# Fitting a nanobody to a HEPN domain surface

The site on this HEPN domain-containing protein from Cytophagales mixes aromatic and aliphatic side chains with charged ones, across helices and loops. A binder has to cover the nonpolar patches without stranding polar groups away from water. All structures here are predicted, and each effect comes from comparing modelled interfaces rather than from measurement.

Target sequence: MEELLKTRLEKADELLSKAENELYKPEEDVVPYSVCQNAYRAVINYLGSYLTKHGEEFKEATPIKDLLTACRNIDPNFNELHLAPMYHPIQSEDVWMNMDTANSFVAMAKRTKNMIMASH

Starting nanobody: QVQLVESGGGLVQAGGSLRLSCAASGSTSILNIMGWYRQAPGKQRELVAAIMSFGAPGYGDFVKGRFTISRGNAKNTVYLQMNSLSVEDTAVYYCAAILVLSDRGYLLYWGQGTQVTVSS

Numbering is sequential along each chain, with no antibody scheme, and residues belong to the binder unless marked as the target's. Initially, CDR1 meets target Tyr33 and Ile90, CDR2 sets Phe54 against target Gln37, Tyr40 and Arg41, and CDR3 covers target Met97. Each mutant derives from the parent, the best design so far.

## 1. Positions 33, 57 and 58

With isoleucine 33 to leucine, proline 57 to isoleucine and glycine 58 to phenylalanine, predicted affinity rises. Gly58 only grazes the surface, whereas Phe58 lies against target Tyr40, Tyr87, His88, Pro89 and Trp96. Leu33 trades target Tyr33 for Pro89, Ile57 sits more loosely than proline, and Asp61 gains a salt bridge to target Lys65. Phe54 now also reaches target Trp96. Burying the new ring plausibly helps, though its effect is not isolated. All three substitutions carry forward.

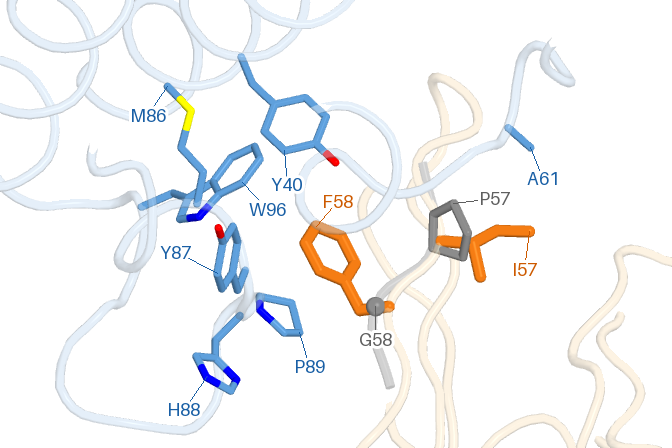
Glycine 58 to phenylalanine and proline 57 to isoleucine near target Tyr40, Ala61 and Tyr87, with old side chains gray, new ones orange and target residues blue. Only one of the repeated predictions is pictured each time, with dashes for its possible hydrogen bonds; the text follows the consensus of the predictions, so the two can differ.

## 2. Positions 32, 102 and 106

Asparagine 32 to phenylalanine, serine 102 to threonine and tyrosine 106 to asparagine give much worse predicted binding. Phe32 extends beyond target Tyr33 to Gln37, Trp96 and Met97, but Met52 loses target Tyr33 and Val100 loses target Met97. The ring may displace useful neighbours.

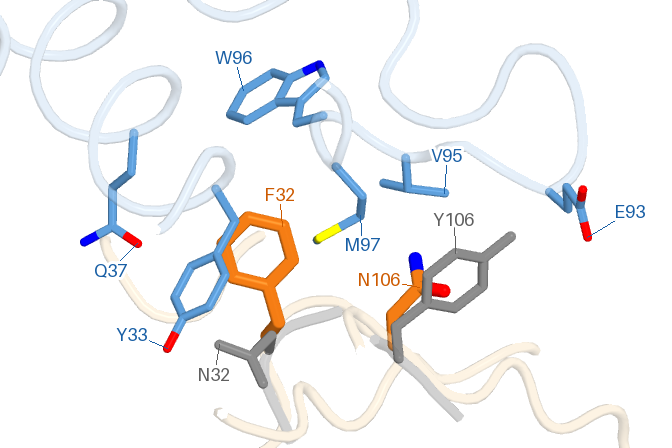
Asparagine 32 to phenylalanine and tyrosine 106 to asparagine, beside target Tyr33 and Met97.

## 3. Positions 50, 54 and 104

The mutant combining alanine 50 to glycine, phenylalanine 54 to tyrosine and arginine 104 to methionine badly underperforms in silico. No reliable pose emerges. Methionine cannot reproduce the arginine side chain's hydrogen bonds to the target backbone at Glu27 and Val30, which is one possible cause.

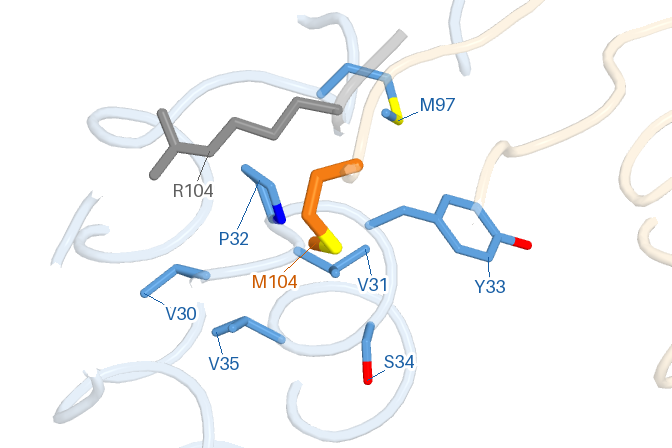
Arginine 104 to methionine, overlaid on the parent's pose near target Val30 and Pro32.

## 4. Position 54

Phenylalanine 54 to isoleucine sharply lowers predicted affinity. Isoleucine keeps target Gln37 and Arg41 but loses target Tyr40 and Trp96, suggesting that a shorter, branched side chain cannot reach these aromatic partners as a flat ring does.

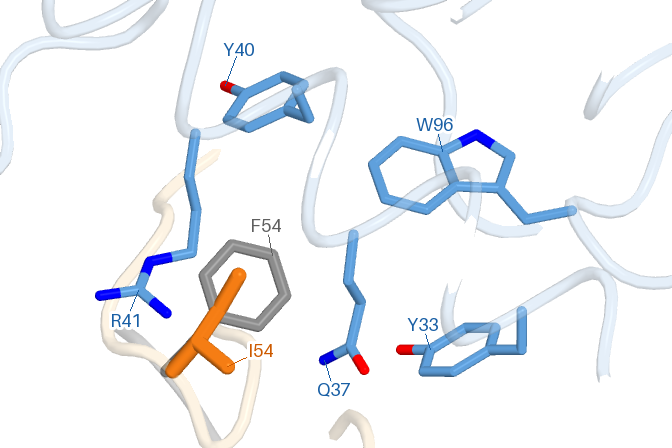
Phenylalanine 54 to isoleucine among target Gln37, Tyr40, Arg41 and Trp96.

## 5. Positions 54, 98 and 108

With phenylalanine 54 to tyrosine, isoleucine 98 to alanine and leucine 108 to threonine, a far weaker binder is expected. Its placement is uncertain. The added hydroxyl may fit poorly, or alanine may forfeit the packing of Ile98 against target Ile90.

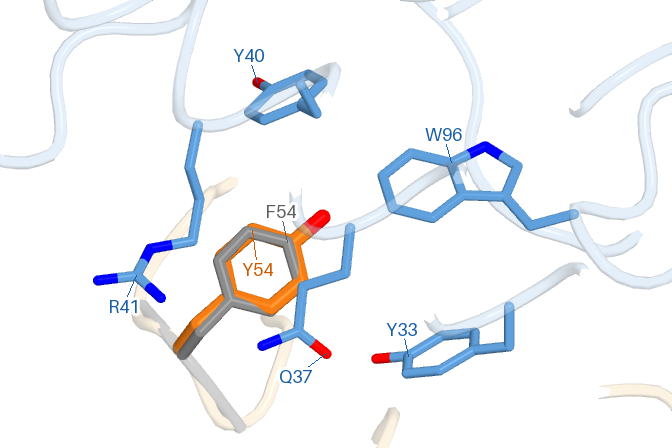
Phenylalanine 54 to tyrosine, overlaid on the parent's pose near target Tyr40 and Trp96.

## 6. Positions 54, 104 and 106

Phenylalanine 54 to glutamine, arginine 104 to tryptophan and tyrosine 106 to tryptophan make predicted affinity fall steeply. The complex cannot be modelled with confidence, but removing both the Phe54 ring and the hydrogen-bonding arginine probably costs more than added bulk can repay.

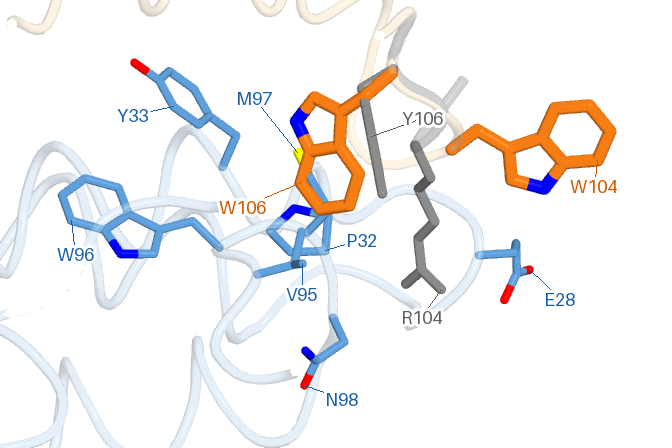
Arginine 104 and tyrosine 106 to tryptophan, on the parent's pose near target Pro32 and Met97.

## 7. Positions 31, 55 and 106

The mutant carrying leucine 31 to phenylalanine, glycine 55 to methionine and tyrosine 106 to leucine is predicted to bind better, and becomes the parent. Tyr106 rests on target Met97, while Leu106 meets target Ile90, a natural aliphatic pairing. Position 31 still lacks a steady partner and position 55 still skims target Ala61, though neither can be excluded as a contributor.

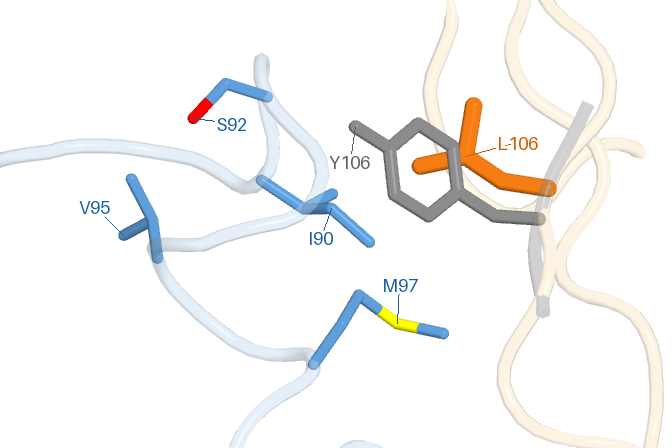
Tyrosine 106 to leucine beside target Ile90 and Met97.

## 8. Positions 54, 98 and 102

Predicted binding is far worse after phenylalanine 54 to arginine, isoleucine 98 to valine and serine 102 to aspartate. There is no trustworthy pose. Arginine brings charge near target Arg41, and valine may fall short of target Ile90 and Gln91.

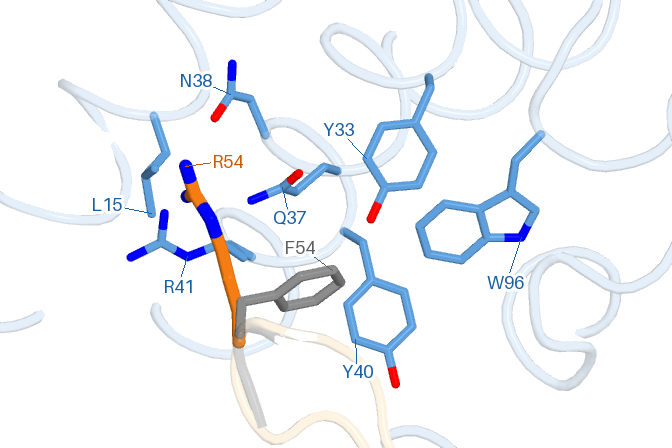
Phenylalanine 54 to arginine, overlaid on the parent's pose near target Tyr40 and Arg41.

## 9. Positions 50, 54 and 57

Together, alanine 50 to glycine, phenylalanine 54 to leucine and isoleucine 57 to leucine underperform heavily in silico. The binding geometry is unresolved. Losing the Ala50 methyl on target Pro89, or the ring at position 54, could leave gaps.

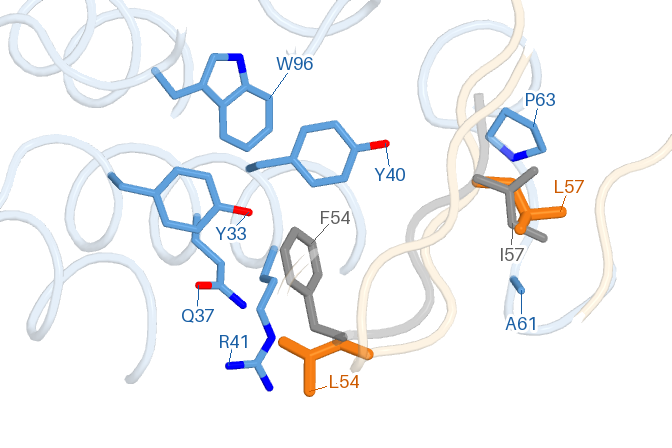
Phenylalanine 54 and isoleucine 57 to leucine, near target Tyr40, Ala61 and Trp96.

## 10. Position 100

Valine 100 to phenylalanine is expected to give a much weaker binder. The ring keeps target Tyr33 and Met97 and adds target Ile90, but Met52 and Leu106 both lose that isoleucine. The larger residue seems to crowd them out.

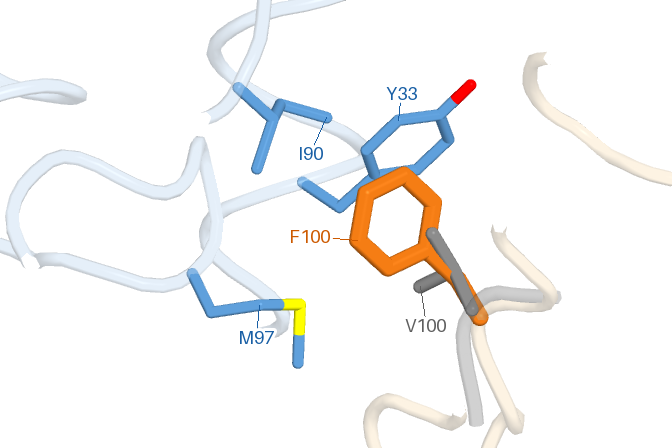
Valine 100 to phenylalanine among target Tyr33, Ile90 and Met97.

## 11. Positions 50, 57 and 98

With alanine 50 to methionine, isoleucine 57 to leucine and isoleucine 98 to tyrosine, predicted affinity drops greatly. No dependable complex is obtained. Ala50 and Ile98 already touch the target loop from Pro89 to Gln91, so larger replacements may lack room.

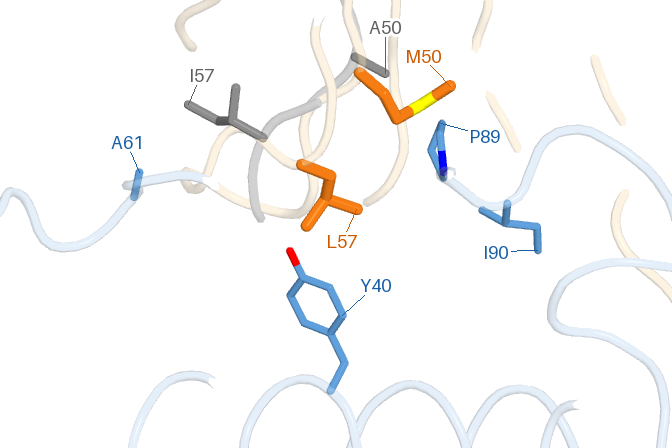
Isoleucine 57 to leucine and alanine 50 to methionine, on the parent's pose near target Ala61 and Pro89.

## 12. Positions 33, 57 and 101

Leucine 33 to isoleucine, isoleucine 57 to proline and leucine 101 to glutamine yield a mutant predicted to bind far worse. Two substitutions restore starting residues, and Leu101 has no steady target partner. With the pose in doubt, contacts cannot explain the loss.

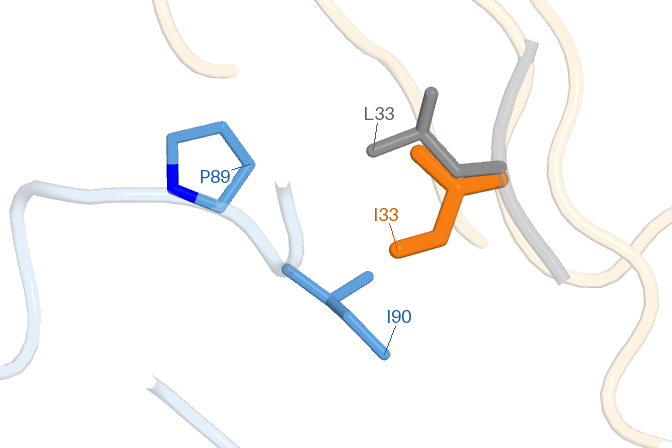
Leucine 33 to isoleucine, overlaid on the parent's pose beside target Pro89 and Ile90.

## 13. Position 100

Valine 100 to leucine lowers predicted affinity. Leucine retains target Tyr33 and Met97, yet Asn32 loses target Tyr33 and Leu106 loses target Ile90. As with phenylalanine, extra volume appears to disturb neighbours, here at a smaller cost.

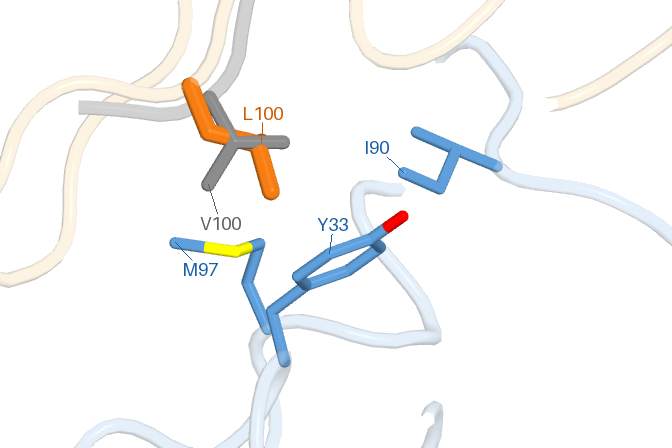
Valine 100 to leucine among target Tyr33, Ile90 and Met97.

## 14. Position 54

Alone, phenylalanine 54 to arginine severely underperforms in silico. The nanobody adopts a different pose, in which Arg54 has no lasting target contact. A flexible cation probably suits neither the aromatic patch nor the adjacent target Arg41.

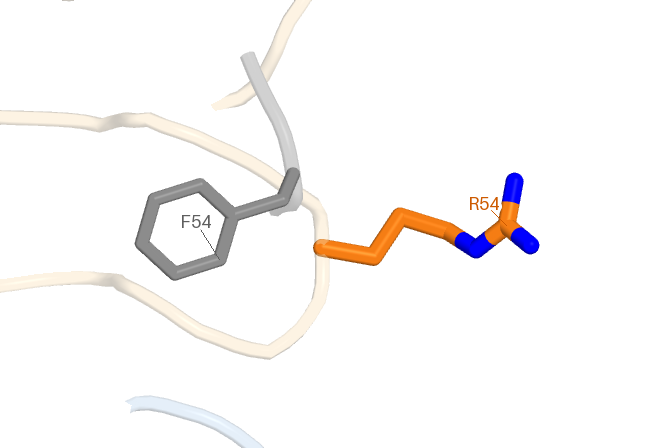
Phenylalanine 54 to arginine, with the parent laid onto the new pose and no target residue close enough to draw.

## 15. Positions 33, 53 and 105

Leucine 33 to aspartate, serine 53 to tryptophan and glycine 105 to isoleucine produce a large fall in predicted affinity. The mutant cannot be placed reliably. A carboxylate facing target Pro89 and Ile90 would be costly to bury, and the bulkier residues may clash.

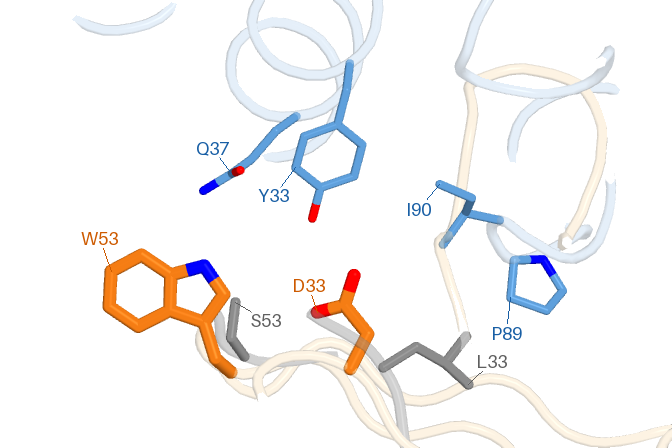
Leucine 33 to aspartate and serine 53 to tryptophan, on the parent's pose near target Tyr33 and Ile90.

## 16. Position 105

Glycine 105 to lysine is expected to make a stronger binder, and is carried forward. Like glycine, lysine only brushes target Met97, but it also approaches target Glu93. Charge attraction may help, although no salt bridge appears. Elsewhere, Met52 gains target Pro89 and Tyr59 gains target Pro63.

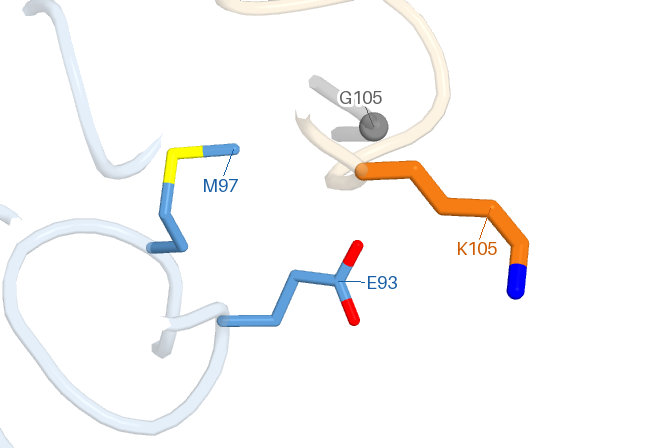
Glycine 105 to lysine near target Glu93 and Met97.

## 17. Positions 52, 57 and 105

After methionine 52 to glutamate, isoleucine 57 to phenylalanine and lysine 105 to valine, predicted binding is much worse. Glu52 hydrogen-bonds to target Tyr33 but surrenders methionine's packing against target Tyr33, Pro89, Ile90 and Trp96. Phe54 loses its aromatic partners, and Val105 misses target Glu93. The hydrogen bond seems poor compensation.

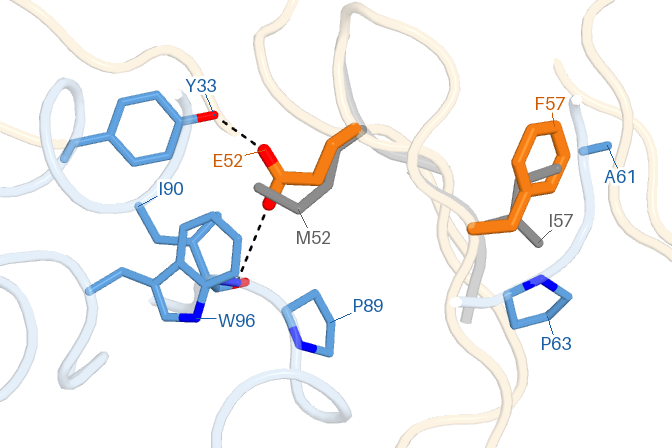
Methionine 52 to glutamate and isoleucine 57 to phenylalanine, near target Tyr33, Ala61 and Trp96.

## 18. Positions 33, 106 and 107

The mutant with leucine 33 to isoleucine, leucine 106 to tyrosine and leucine 107 to glutamate greatly underperforms in silico. Position 106 still hydrogen-bonds to target Glu93 but shifts from target Ile90 and Ser92 to Val95. Position 33 loosens, Leu47 and Ala50 lose target Pro89, and Met52 loses target Ile90, suggesting a slackened grip on this loop.

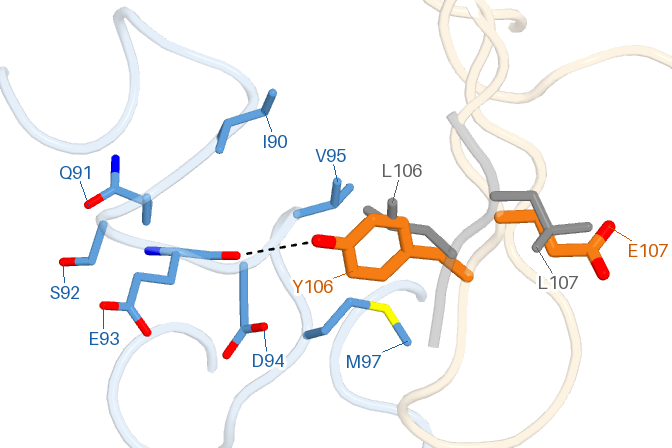
Leucine 106 to tyrosine and leucine 107 to glutamate, near target Ile90, Glu93 and Val95.

## 19. Position 54

Phenylalanine 54 to glutamate is predicted to bind far worse. No convincing pose forms, despite the possibility of pairing with target Arg41. Opposite charge apparently cannot replace aromatic packing.

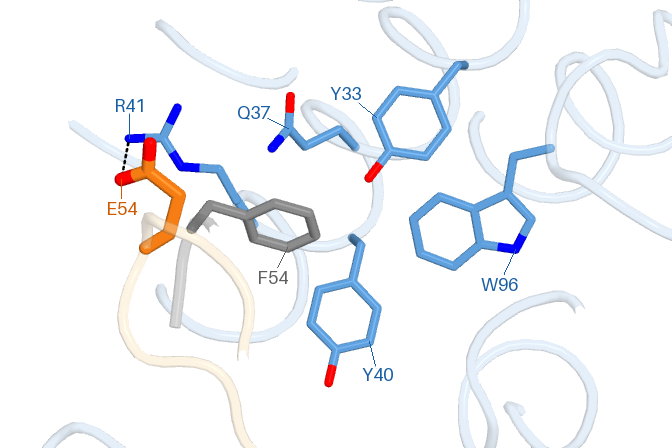
Phenylalanine 54 to glutamate near target Tyr40, Arg41 and Trp96.

## What this target wants

The best design is mutant 16, predicted to bind far better than the start. It carries Leu33, Ile57 and Phe58 from mutant 1, Phe31, Met55 and Leu106 from mutant 7, and Lys105.

Final sequence: QVQLVESGGGLVQAGGSLRLSCAASGSTSIFNLMGWYRQAPGKQRELVAAIMSFMAIFYGDFVKGRFTISRGNAKNTVYLQMNSLSVEDTAVYYCAAILVLSDRKLLLYWGQGTQVTVSS

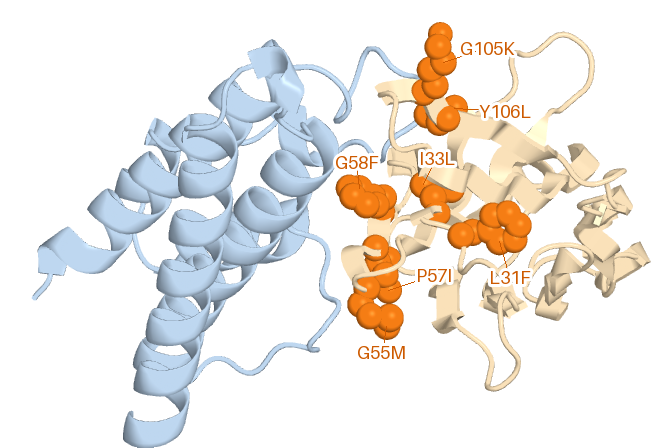
The final complex, with the target pale blue, the binder pale orange and side chains that differ from the start as orange spheres.

The predictions favor phenylalanines at positions 54 and 58, both against target Tyr40. Evidence is firmest at 54, where isoleucine, arginine and glutamate each do badly alone; tyrosine, leucine and glutamine appear only alongside other substitutions.

Around target Pro89 and Ile90, they favor a nonpolar cover of Leu33, Ala50, Met52, Ile98 and Leu106, although this rests on combined substitutions. Position 100 prefers compact valine to leucine or phenylalanine.

The favored charges have polar partners nearby: Arg104 at the target backbone, Asp61 at target Lys65 and, more loosely, Lys105 near target Glu93. The predictions argue against putting charge in the nonpolar centre, and against bulk that gains contacts at its neighbours' expense.